# Nanobody substitutions at the interface with an HTH iclR-type domain-containing protein

The target is an HTH iclR-type domain-containing protein from Microbacteriaceae.

Target sequence: MKGNELVWRALADRALEGQRTWRNVADLAYEAGVPSTTAYLALERLESNGTIDRYSRGGLAVVSIDKLLTMLCAWRNLERDTLAWTTREGIGPVLDSKLGPSALGGADAANAILKGRAVADFNEHIVYLPASVNLTTLPAGKEVRVVLMDKRAAKTWSGYSSLAQTYADLFATPGWQSSEFRKALRDSFLRDREWDQEGDVR

Starting nanobody, numbered sequentially rather than by an antibody scheme: EVQLVESGGGLVQPGGSLRLSCTASGMTRLIREMGWYRQAPGNQRELAATILAYGATDYADSVKGRFTISRDKNTVYLQMNSLKPEDTAVYYCHLEKVTSGFIPSNYWGQGTQVTVSS

This is the structural model for those sequences.
Amino acid sequence: MKGNELVWRALADRALEGQRTWRNVADLAYEAGVPSTTAYLALERLESNGTIDRYSRGGLAVVSIDKLLTMLCAWRNLERDTLAWTTREGIGPVLDSKLGPSALGGADAANAILKGRAVADFNEHIVYLPASVNLTTLPAGKEVRVVLMDKRAAKTWSGYSSLAQTYADLFATPGWQSSEFRKALRDSFLRDREWDQEGDVR
Amino acid sequence: EVQLVESGGGLVQPGGSLRLSCTASGMTRLIREMGWYRQAPGNQRELAATILAYGATDYADSVKGRFTISRDKNTVYLQMNSLKPEDTAVYYCHLEKVTSGFIPSNYWGQGTQVTVSS
């Protein structure tokens, strides 16, 4: 992922966890794992389109999670971040390793988030692995997309990609099943935050 | 393999409280959900409470506002307040995880008896 996308995802993840405000841009840059200049540039687009408010004291707040997720979806280049395609069987030993971070994404993460609300079976899998993992022994396949896991993801994800990343990856994945999983996530967690908090039934 | 060890059941008077705990050991990566199901004699096993990987919770209507589920790493807790005789059941710890084959697998504890009687 590019530096602006890392900043936008950090904002989205924290907003979905209940933290919409930031004391300063430096704290955001540190959490996102980017230079401060990258964080300032990433925020320019968000301020200009009303996704965030900047404060005179140097802080900021996310005011539209829907706009933020829309930008993450629009920028998501899953092919650029794909390290390899492999088989279900080939990835098994890597996932069973206890020595490094890994996460499931896409429909597998959506099912972990939605439990009992999943809409379809889906056999394409996304596996996030850090750059330190040796991939040269993986058999070529079509079932498992191996995606680069950034440093913040490695620290903060608990075996599944975050709601924001899962949403963006499903948007970037072609097919009606990916669209149905993304719609289910929106309806369960994102719909009421889009329009108006008075109408929020949560 | 995942093993689930439950504790905290027992006998309590109506209006009383109990706290159940369940600790998962073994291959505990990729947990989708942990929770509690209960089964009274002659009935089917039913959901009491669940907590998902990202902290979302779901409760049976009969326990909403009285039971609270929480999770700390590989341990799930069920705080049961304002207990009623109809809460009498065997409470089973449940864990769902994804294996390396991308297939959900379900694991169950042996159950702990909760009895609410005057």
């Amino acid at each position: 992922m590019k530096g602006n996308e890392l900043v936008w995802r950090a904002l989205a993840d924290r907003a979905l966890e209940g933290q919409r405000t930031w004391r300063n841009v430096a704290d955001l840059a540190y959490e996102a794992g980017v230079p401060s200049t990258t964080a300032y540039l990433a925020l320019e687009r968000l301020e200009s389109n009303g996704t965030i408010d900047r404060y005179s004291r140097g802080g900021l707040a996310v005011v539209s999670i829907d706009k933020l997720l829309t930008m993450l979806c629009a920028w998501r280049n899953l092919e650029r971040d794909t390290l390899a395609w492999t088989t279900r069987e080939g990835i098994g030993p890597v996932l069973d390793s206890k020595l490094g971070p890994s996460a499931l994404g896409g429909a597998d993460a959506a099912n972990a988030i939605l439990k009992g609300r999943a809409v379809a079976d889906f056999n394409e899998h996304i596996v996030y692995l850090p750059a330190s993992v040796n991939l040269t022994t993986l058999p070529a396949g079509k079932e498992v997309r191996v995606v680069l896991m950034d440093k913040r993801a490695a620290k903060t994800w608990s075996g599944y990609s975050s709601l924001a990343q899962t949403y963006a990856d499903l948007f970037a994945t072609p097919g009606w099943q990916s669209s149905e999983f993304r719609k289910a996530l929106r309806d369960s967690f994102l719909r009421d935050r889009e329009w108006d908090q008075e109408g929020d039934v949560r | 393999e995942v093993q689930l060890v439950e504790s905290g059941g027992g006998l309590v008077q109506p209006g009383g409280s109990l706290r159940l705990s369940c600790t998962a050991s073994g291959m505990t990566r990729l947990i989708r959900e942990m929770g509690w199901y209960r089964q009274a004699p002659g009935n089917q096993r039913e959901l009491a409470a669940t907590i998902l990987a990202y902290g979302a919770t779901d409760y049976a209507d009969s326990v909403k506002g009285r039971f609270t589920i929480s999770r700390d790493k590989n341990t799930v807790y069920l705080q049961m307040n304002s207990l009623k005789p109809e809460d009498t059941a065997v409470y089973y710890c449940h864990l769902e995880k994804v294996t390396s084959g991308f297939i959900p697998s379900n694991y169950w504890g042996q159950g702990t008896q909760v009895t609410v009687s005057s």

All structures and outcomes described here are computed predictions, not measurements.

## CDR1 and neighboring loops

The first candidate carries Arg32Tyr, which is predicted to reduce binding. In the starting design, Arg32 of the binder's CDR1 lies against target Asn111, Ala112 and Tyr160. With tyrosine, the binder has no reliable modelled placement. A rigid ring may fit poorly where a flexible, charged chain once lay.

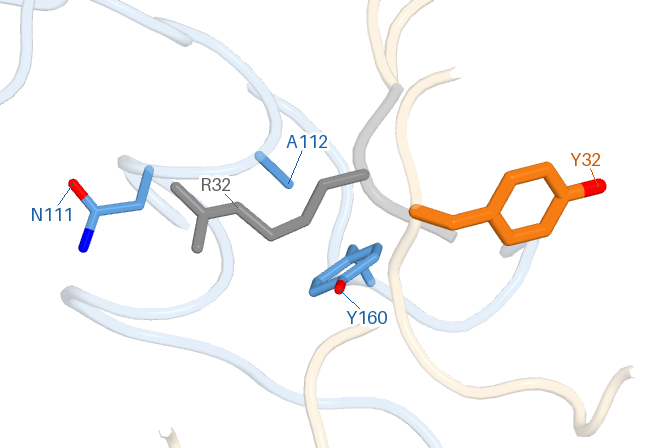
Arg32Tyr, overlaid on the earlier pose near target Asn111, Ala112 and Tyr160, with the old side chain gray, the new one orange and target residues blue. These views use one predicted model apiece and draw its polar contacts as dashes; the text follows the consensus of the predictions, so the two can differ.

Val98Ile yields a binder expected to grip the target about as firmly as the running best. Valine and isoleucine at this CDR3 position both rest against target Leu104. The extra carbon preserves the hydrophobic contact but finds no new partner, and valine is retained.

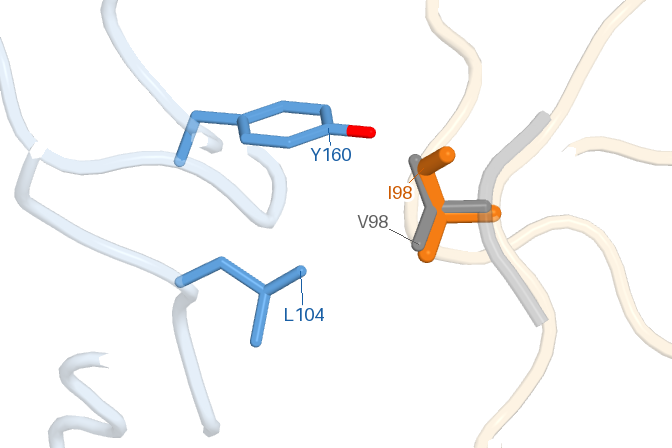
Val98Ile beside target Leu104 and Tyr160.

Against the running best, Gly26His is computed to be negative for binding. Gly26, in CDR1, has no consistent contact with the target, and the histidine variant cannot be placed with confidence. Contacts do not explain the result, although the loop may need glycine's backbone freedom.

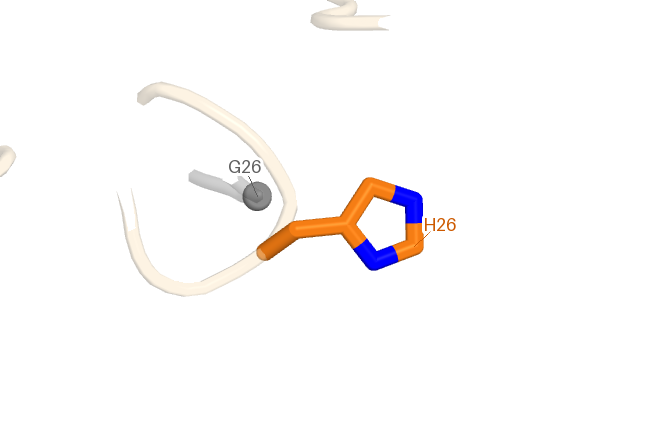
Gly26His, with no target residue near enough to be drawn.

For Arg32Tyr/Ala53Thr/Tyr54Ala, predicted binding is lower. The original residues all touch target Tyr160. In CDR2, Tyr54 also lies along target Ser161 and Ser162 and hydrogen-bonds to the backbone of Tyr160 and Ser161, which an alanine side chain cannot do. No dependable pose emerges. Since Arg32Tyr is unfavorable alone, the effect of the CDR2 substitutions remains unknown.

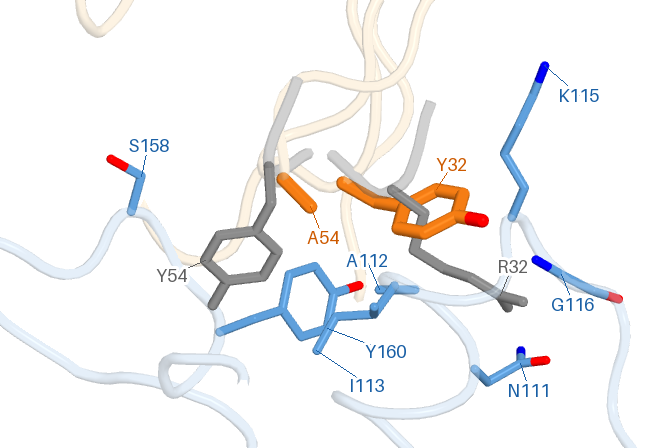
Tyr54Ala and Arg32Tyr near target Asn111, Ala112, Ile113 and Tyr160.

Modelling marks Arg29Ile as a probable impairment. Arg29, in CDR1, hydrogen-bonds to target Ser102 and to the backbone of target Ser97. Isoleucine has no side-chain donor to replace these bonds, which may be why the binder's placement becomes uncertain.

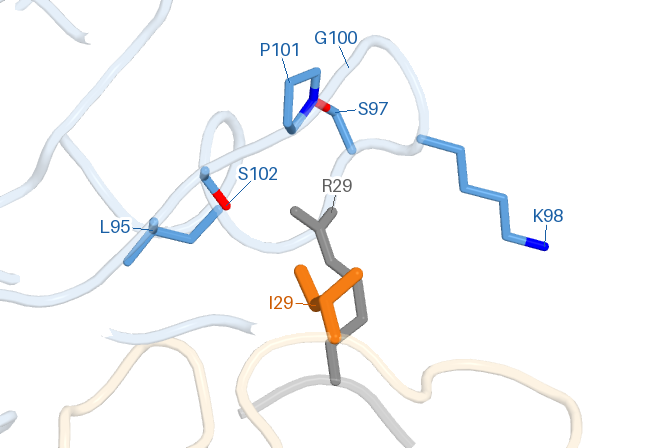
Arg29Ile near target Ser97, Gly100 and Ser102.

The next candidate, Arg32Phe, is predicted to weaken binding. As with tyrosine, no trustworthy pose replaces the one in which arginine meets target Asn111, Ala112 and Tyr160. The tyrosine hydroxyl is therefore unlikely to be the problem; ring shape or loss of charge would account for both results.

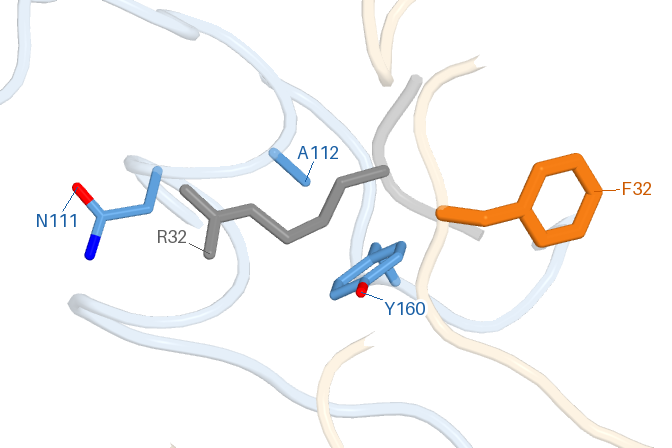
Arg32Phe, overlaid on the earlier pose near target Asn111, Ala112 and Tyr160.

Ile31Tyr gives a binder modelled to hold the target less firmly than the running best. Ile31, in CDR1, only grazes target Tyr160, yet the tyrosine variant has no reliable placement. So small a contact explains little, and isoleucine may instead help shape the loop.

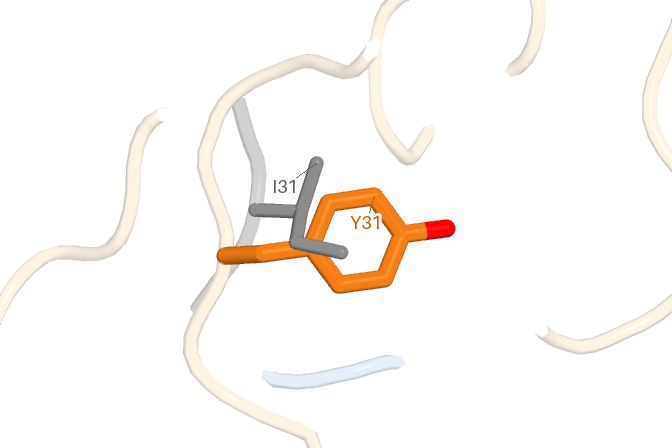
Ile31Tyr, with no target residue within drawing range.

The computed outcome of Arg32Gly/Tyr54Val/Ser100Asp is negative relative to the running best. Together, the substitutions remove the side chain lying on target Ala112, remove the ring along target Tyr160 to Ser162, and introduce a charge where CDR3 meets target Gly92. The resulting pose is uncertain, and the loss cannot be assigned to any one change.

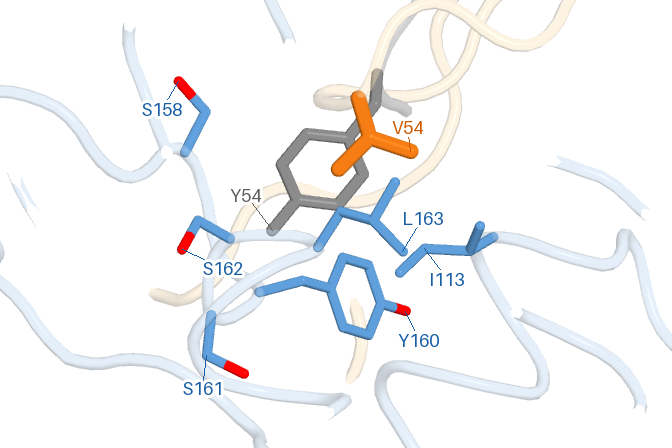
Tyr54Val near target Ile113, Tyr160, Ser161 and Ser162.

For Ile31His, expected binding is lower. Histidine, like tyrosine, leaves the complex without a convincing arrangement. Both replace a branched aliphatic side chain with a polar ring, so CDR1 may depend on isoleucine for more than its glancing contact with target Tyr160.

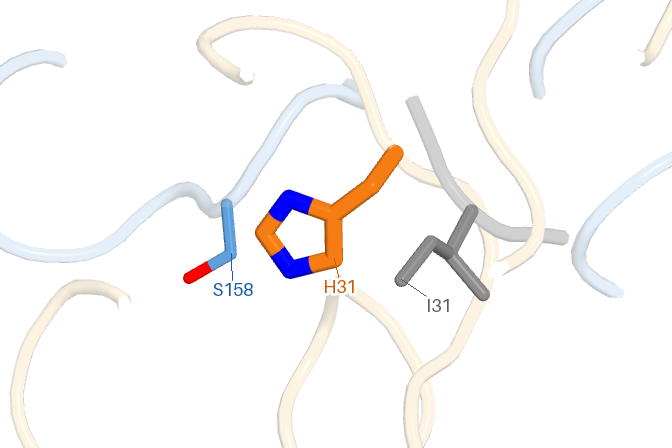
Ile31His near target Ser158.

Arg29Ser is a probable setback in the prediction. Serine can form hydrogen bonds, but it is presumably too short to reach target Ser102 and the Ser97 backbone as arginine does, and no reliable pose is found. Polarity alone appears insufficient here, and the starting design remains the running best.

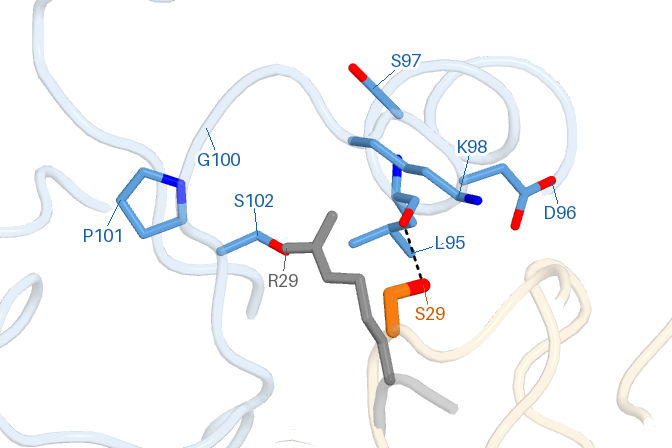
Arg29Ser near target Ser97, Gly100 and Ser102.

## The target surface from Arg88 to Leu104

The candidate Thr57Pro/Gly101Tyr/Ile103Lys is predicted to enhance binding. In CDR3, Gly101 only brushes target Arg88, whereas Tyr101 rests against Glu89 in the same helix. Pro57, in CDR2, gains a marginal contact with target Lys115, and binder position 103 has no persistent contact before or after. Elsewhere, binder Ser100 gains a hydrogen bond to target Asp96, while binder Arg32 loses contact with target Tyr160.

The added aromatic surface is a plausible source of the gain, but no candidate isolates it. All three substitutions enter the running best.

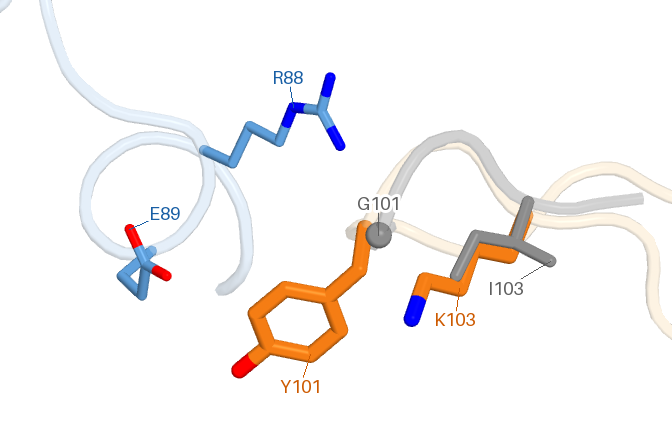
Gly101Tyr and Ile103Lys, shown with target Arg88 and Glu89.

Leu30Phe yields a binder predicted to grip the target far more firmly than the running best. Leu30, in CDR1, contacts target Leu104 and Gly159, and its backbone hydrogen-bonds to target Tyr160. Phenylalanine keeps these interactions and also packs against target Leu95, Ser102, Ala103 and Tyr160. The larger ring appears to fill a mostly nonpolar site that leucine only partly occupies.

Other contacts adjust as well. Binder Arg29 bonds to target Ser102, Arg32 trades target Asn111 for Tyr160, and Asp58 forms a salt bridge with target Lys115. Binder Phe102 gives up its contact with target Leu95. Leu30Phe is carried forward.

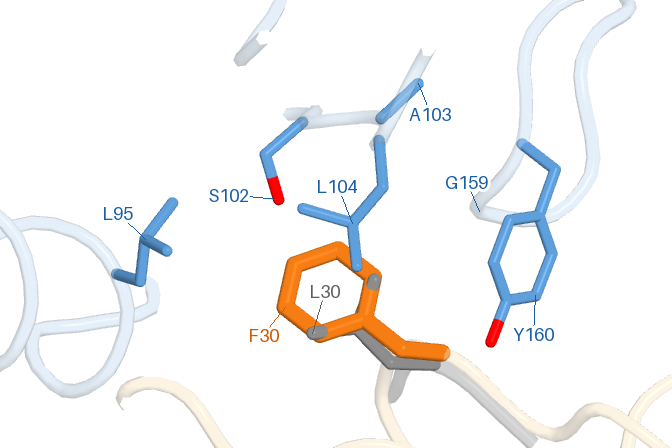
Leu30Phe among target Leu95, Ser102, Ala103, Leu104, Gly159 and Tyr160.

## Charged positions near target Lys115 and Lys98

Compared with the running best, Asp58Arg is computed to be roughly neutral for binding. The salt bridge from this CDR2 position to target Lys115 gives way to an arginine that lies against the lysine, bringing like charges together. The bridge may contribute little, or the new packing may offset its loss. Aspartate is retained.

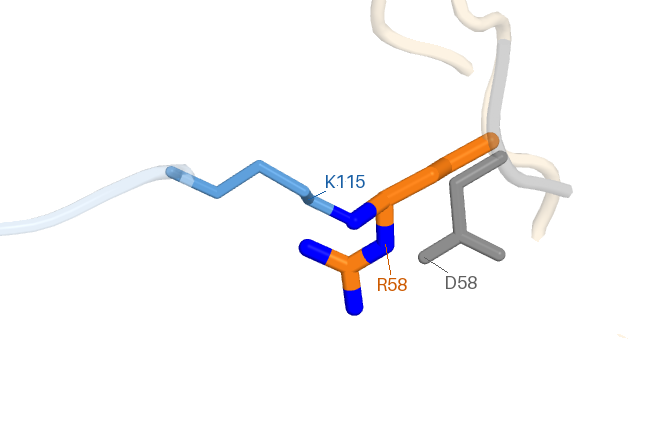
Asp58Arg beside target Lys115.

For Arg29Glu, modelled binding is lower. In the running best, Arg29 hydrogen-bonds to target Ser102 and to the backbone of target Leu95 and Gly100. Glutamate instead packs against target Lys98 and forms a salt bridge with it, while the backbone of binder Gly26 also bonds to that lysine. These gains apparently do not make up for the lost bonds. Together with the isoleucine and serine results, this suggests a need for a long hydrogen-bond donor.

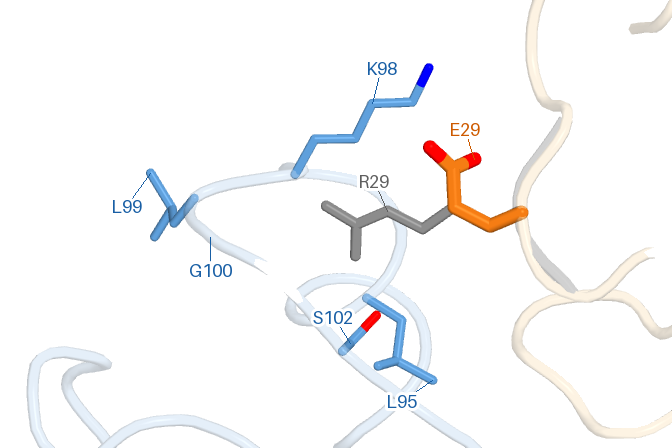
Arg29Glu near target Leu95, Lys98, Gly100 and Ser102.

## The CDR3 and CDR2 contact patches

Phe102Tyr is predicted to be a probable impairment. Binder Phe102, in CDR3, sits against target Arg88, Ile91, Leu104, His125, Val127 and Val144. With tyrosine, the binder adopts a different pose: the ring meets target Ala109, Ile113, Tyr160 and Leu163, and the residue hydrogen-bonds to target Thr166 and the Ser161 backbone. The original, largely hydrophobic site may have neither room nor a partner for the hydroxyl.

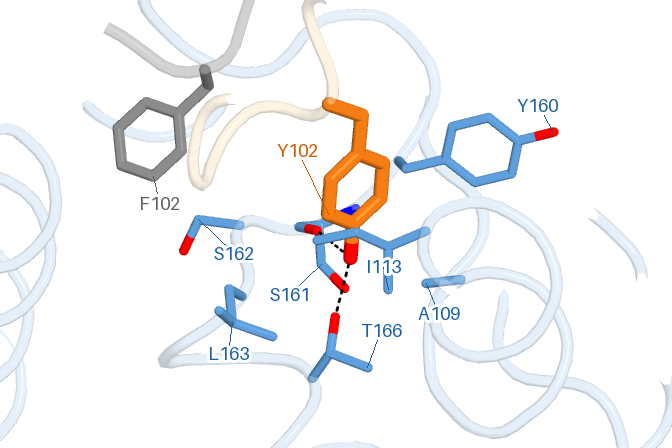
Phe102Tyr, with the earlier binder overlaid on the new pose, near target Ala109, Ile113, Tyr160, Ser161, Leu163 and Thr166.

The candidate Tyr54Pro is expected to reduce binding. Tyr54 covers target Ile113, Tyr160, Ser161 and Ser162 and hydrogen-bonds to the Tyr160 backbone. Proline keeps only the Ile113 contact. The lost surface and hydrogen bond probably account for the decline, though proline may also constrain CDR2.

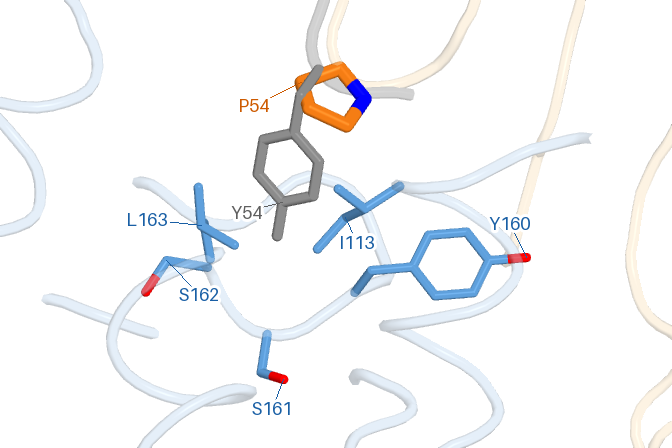
Tyr54Pro near target Ile113, Tyr160, Ser161 and Ser162.

Leu52Asn produces a binder modelled to hold the target more firmly than the running best. Leu52, in CDR2, leans on target Lys115, whereas asparagine hydrogen-bonds to the backbone of target Ile113. Binder Glu33 forms a salt bridge with Lys115, as it does in the starting design, and Tyr54 gains packing against target Ala112 and Leu163. Arg32 loses its contact with target Tyr160, and Tyr54 its bond to that residue's backbone. A small amide seems to suit this polar spot better than leucine, and the substitution is kept.

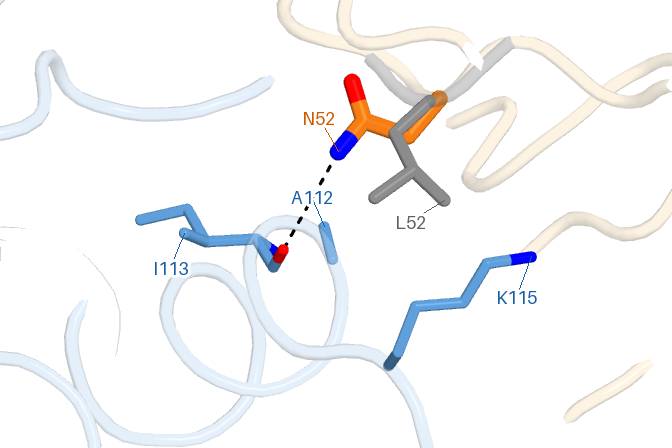
Leu52Asn near target Ala112, Ile113 and Lys115.

## The resulting interface

The best design overall carries Leu30Phe/Leu52Asn/Thr57Pro/Gly101Tyr/Ile103Lys. It is predicted to bind far better than the starting design, and its interface is modelled with confidence.

Final sequence: EVQLVESGGGLVQPGGSLRLSCTASGMTRFIREMGWYRQAPGNQRELAATINAYGAPDYADSVKGRFTISRDKNTVYLQMNSLKPEDTAVYYCHLEKVTSYFKPSNYWGQGTQVTVSS

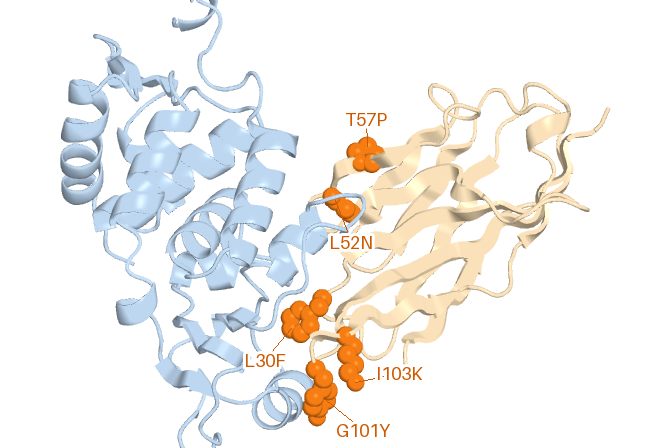
The final complex, with the target pale blue, the binder pale orange and side chains that differ from the start shown as orange spheres.

The predictions favor a binder anchored by aromatic side chains in all three CDRs. Phe30 fills the site bounded by target Leu95, Leu104 and Tyr160, and gives the clearest gain. Phe102 covers target Ile91, Leu104, Val127 and Val144. Tyr54 spans target Ala112, Ile113, Tyr160, Ser162 and Leu163 and bonds to the Ser161 backbone. Tyr101 lies along target Arg88, Glu89, Gly92 and Pro93, although its separate contribution is untested.

Around these rings, the models favor polar groups that reach the target's backbone: Arg29 bonds there at target Gly100, as well as to Ser102, and Asn52 at target Ile113. Binder Glu33 pairs with target Lys115 and binder Ser100 with target Asp96. Binder position 98 accepts valine or isoleucine, and position 58 tolerates either charge.

The predictions disfavor rings at binder positions 31 and 32, histidine in place of Gly26, proline in place of Tyr54, a hydroxyl on Phe102, and short, nonpolar or acidic replacements for Arg29.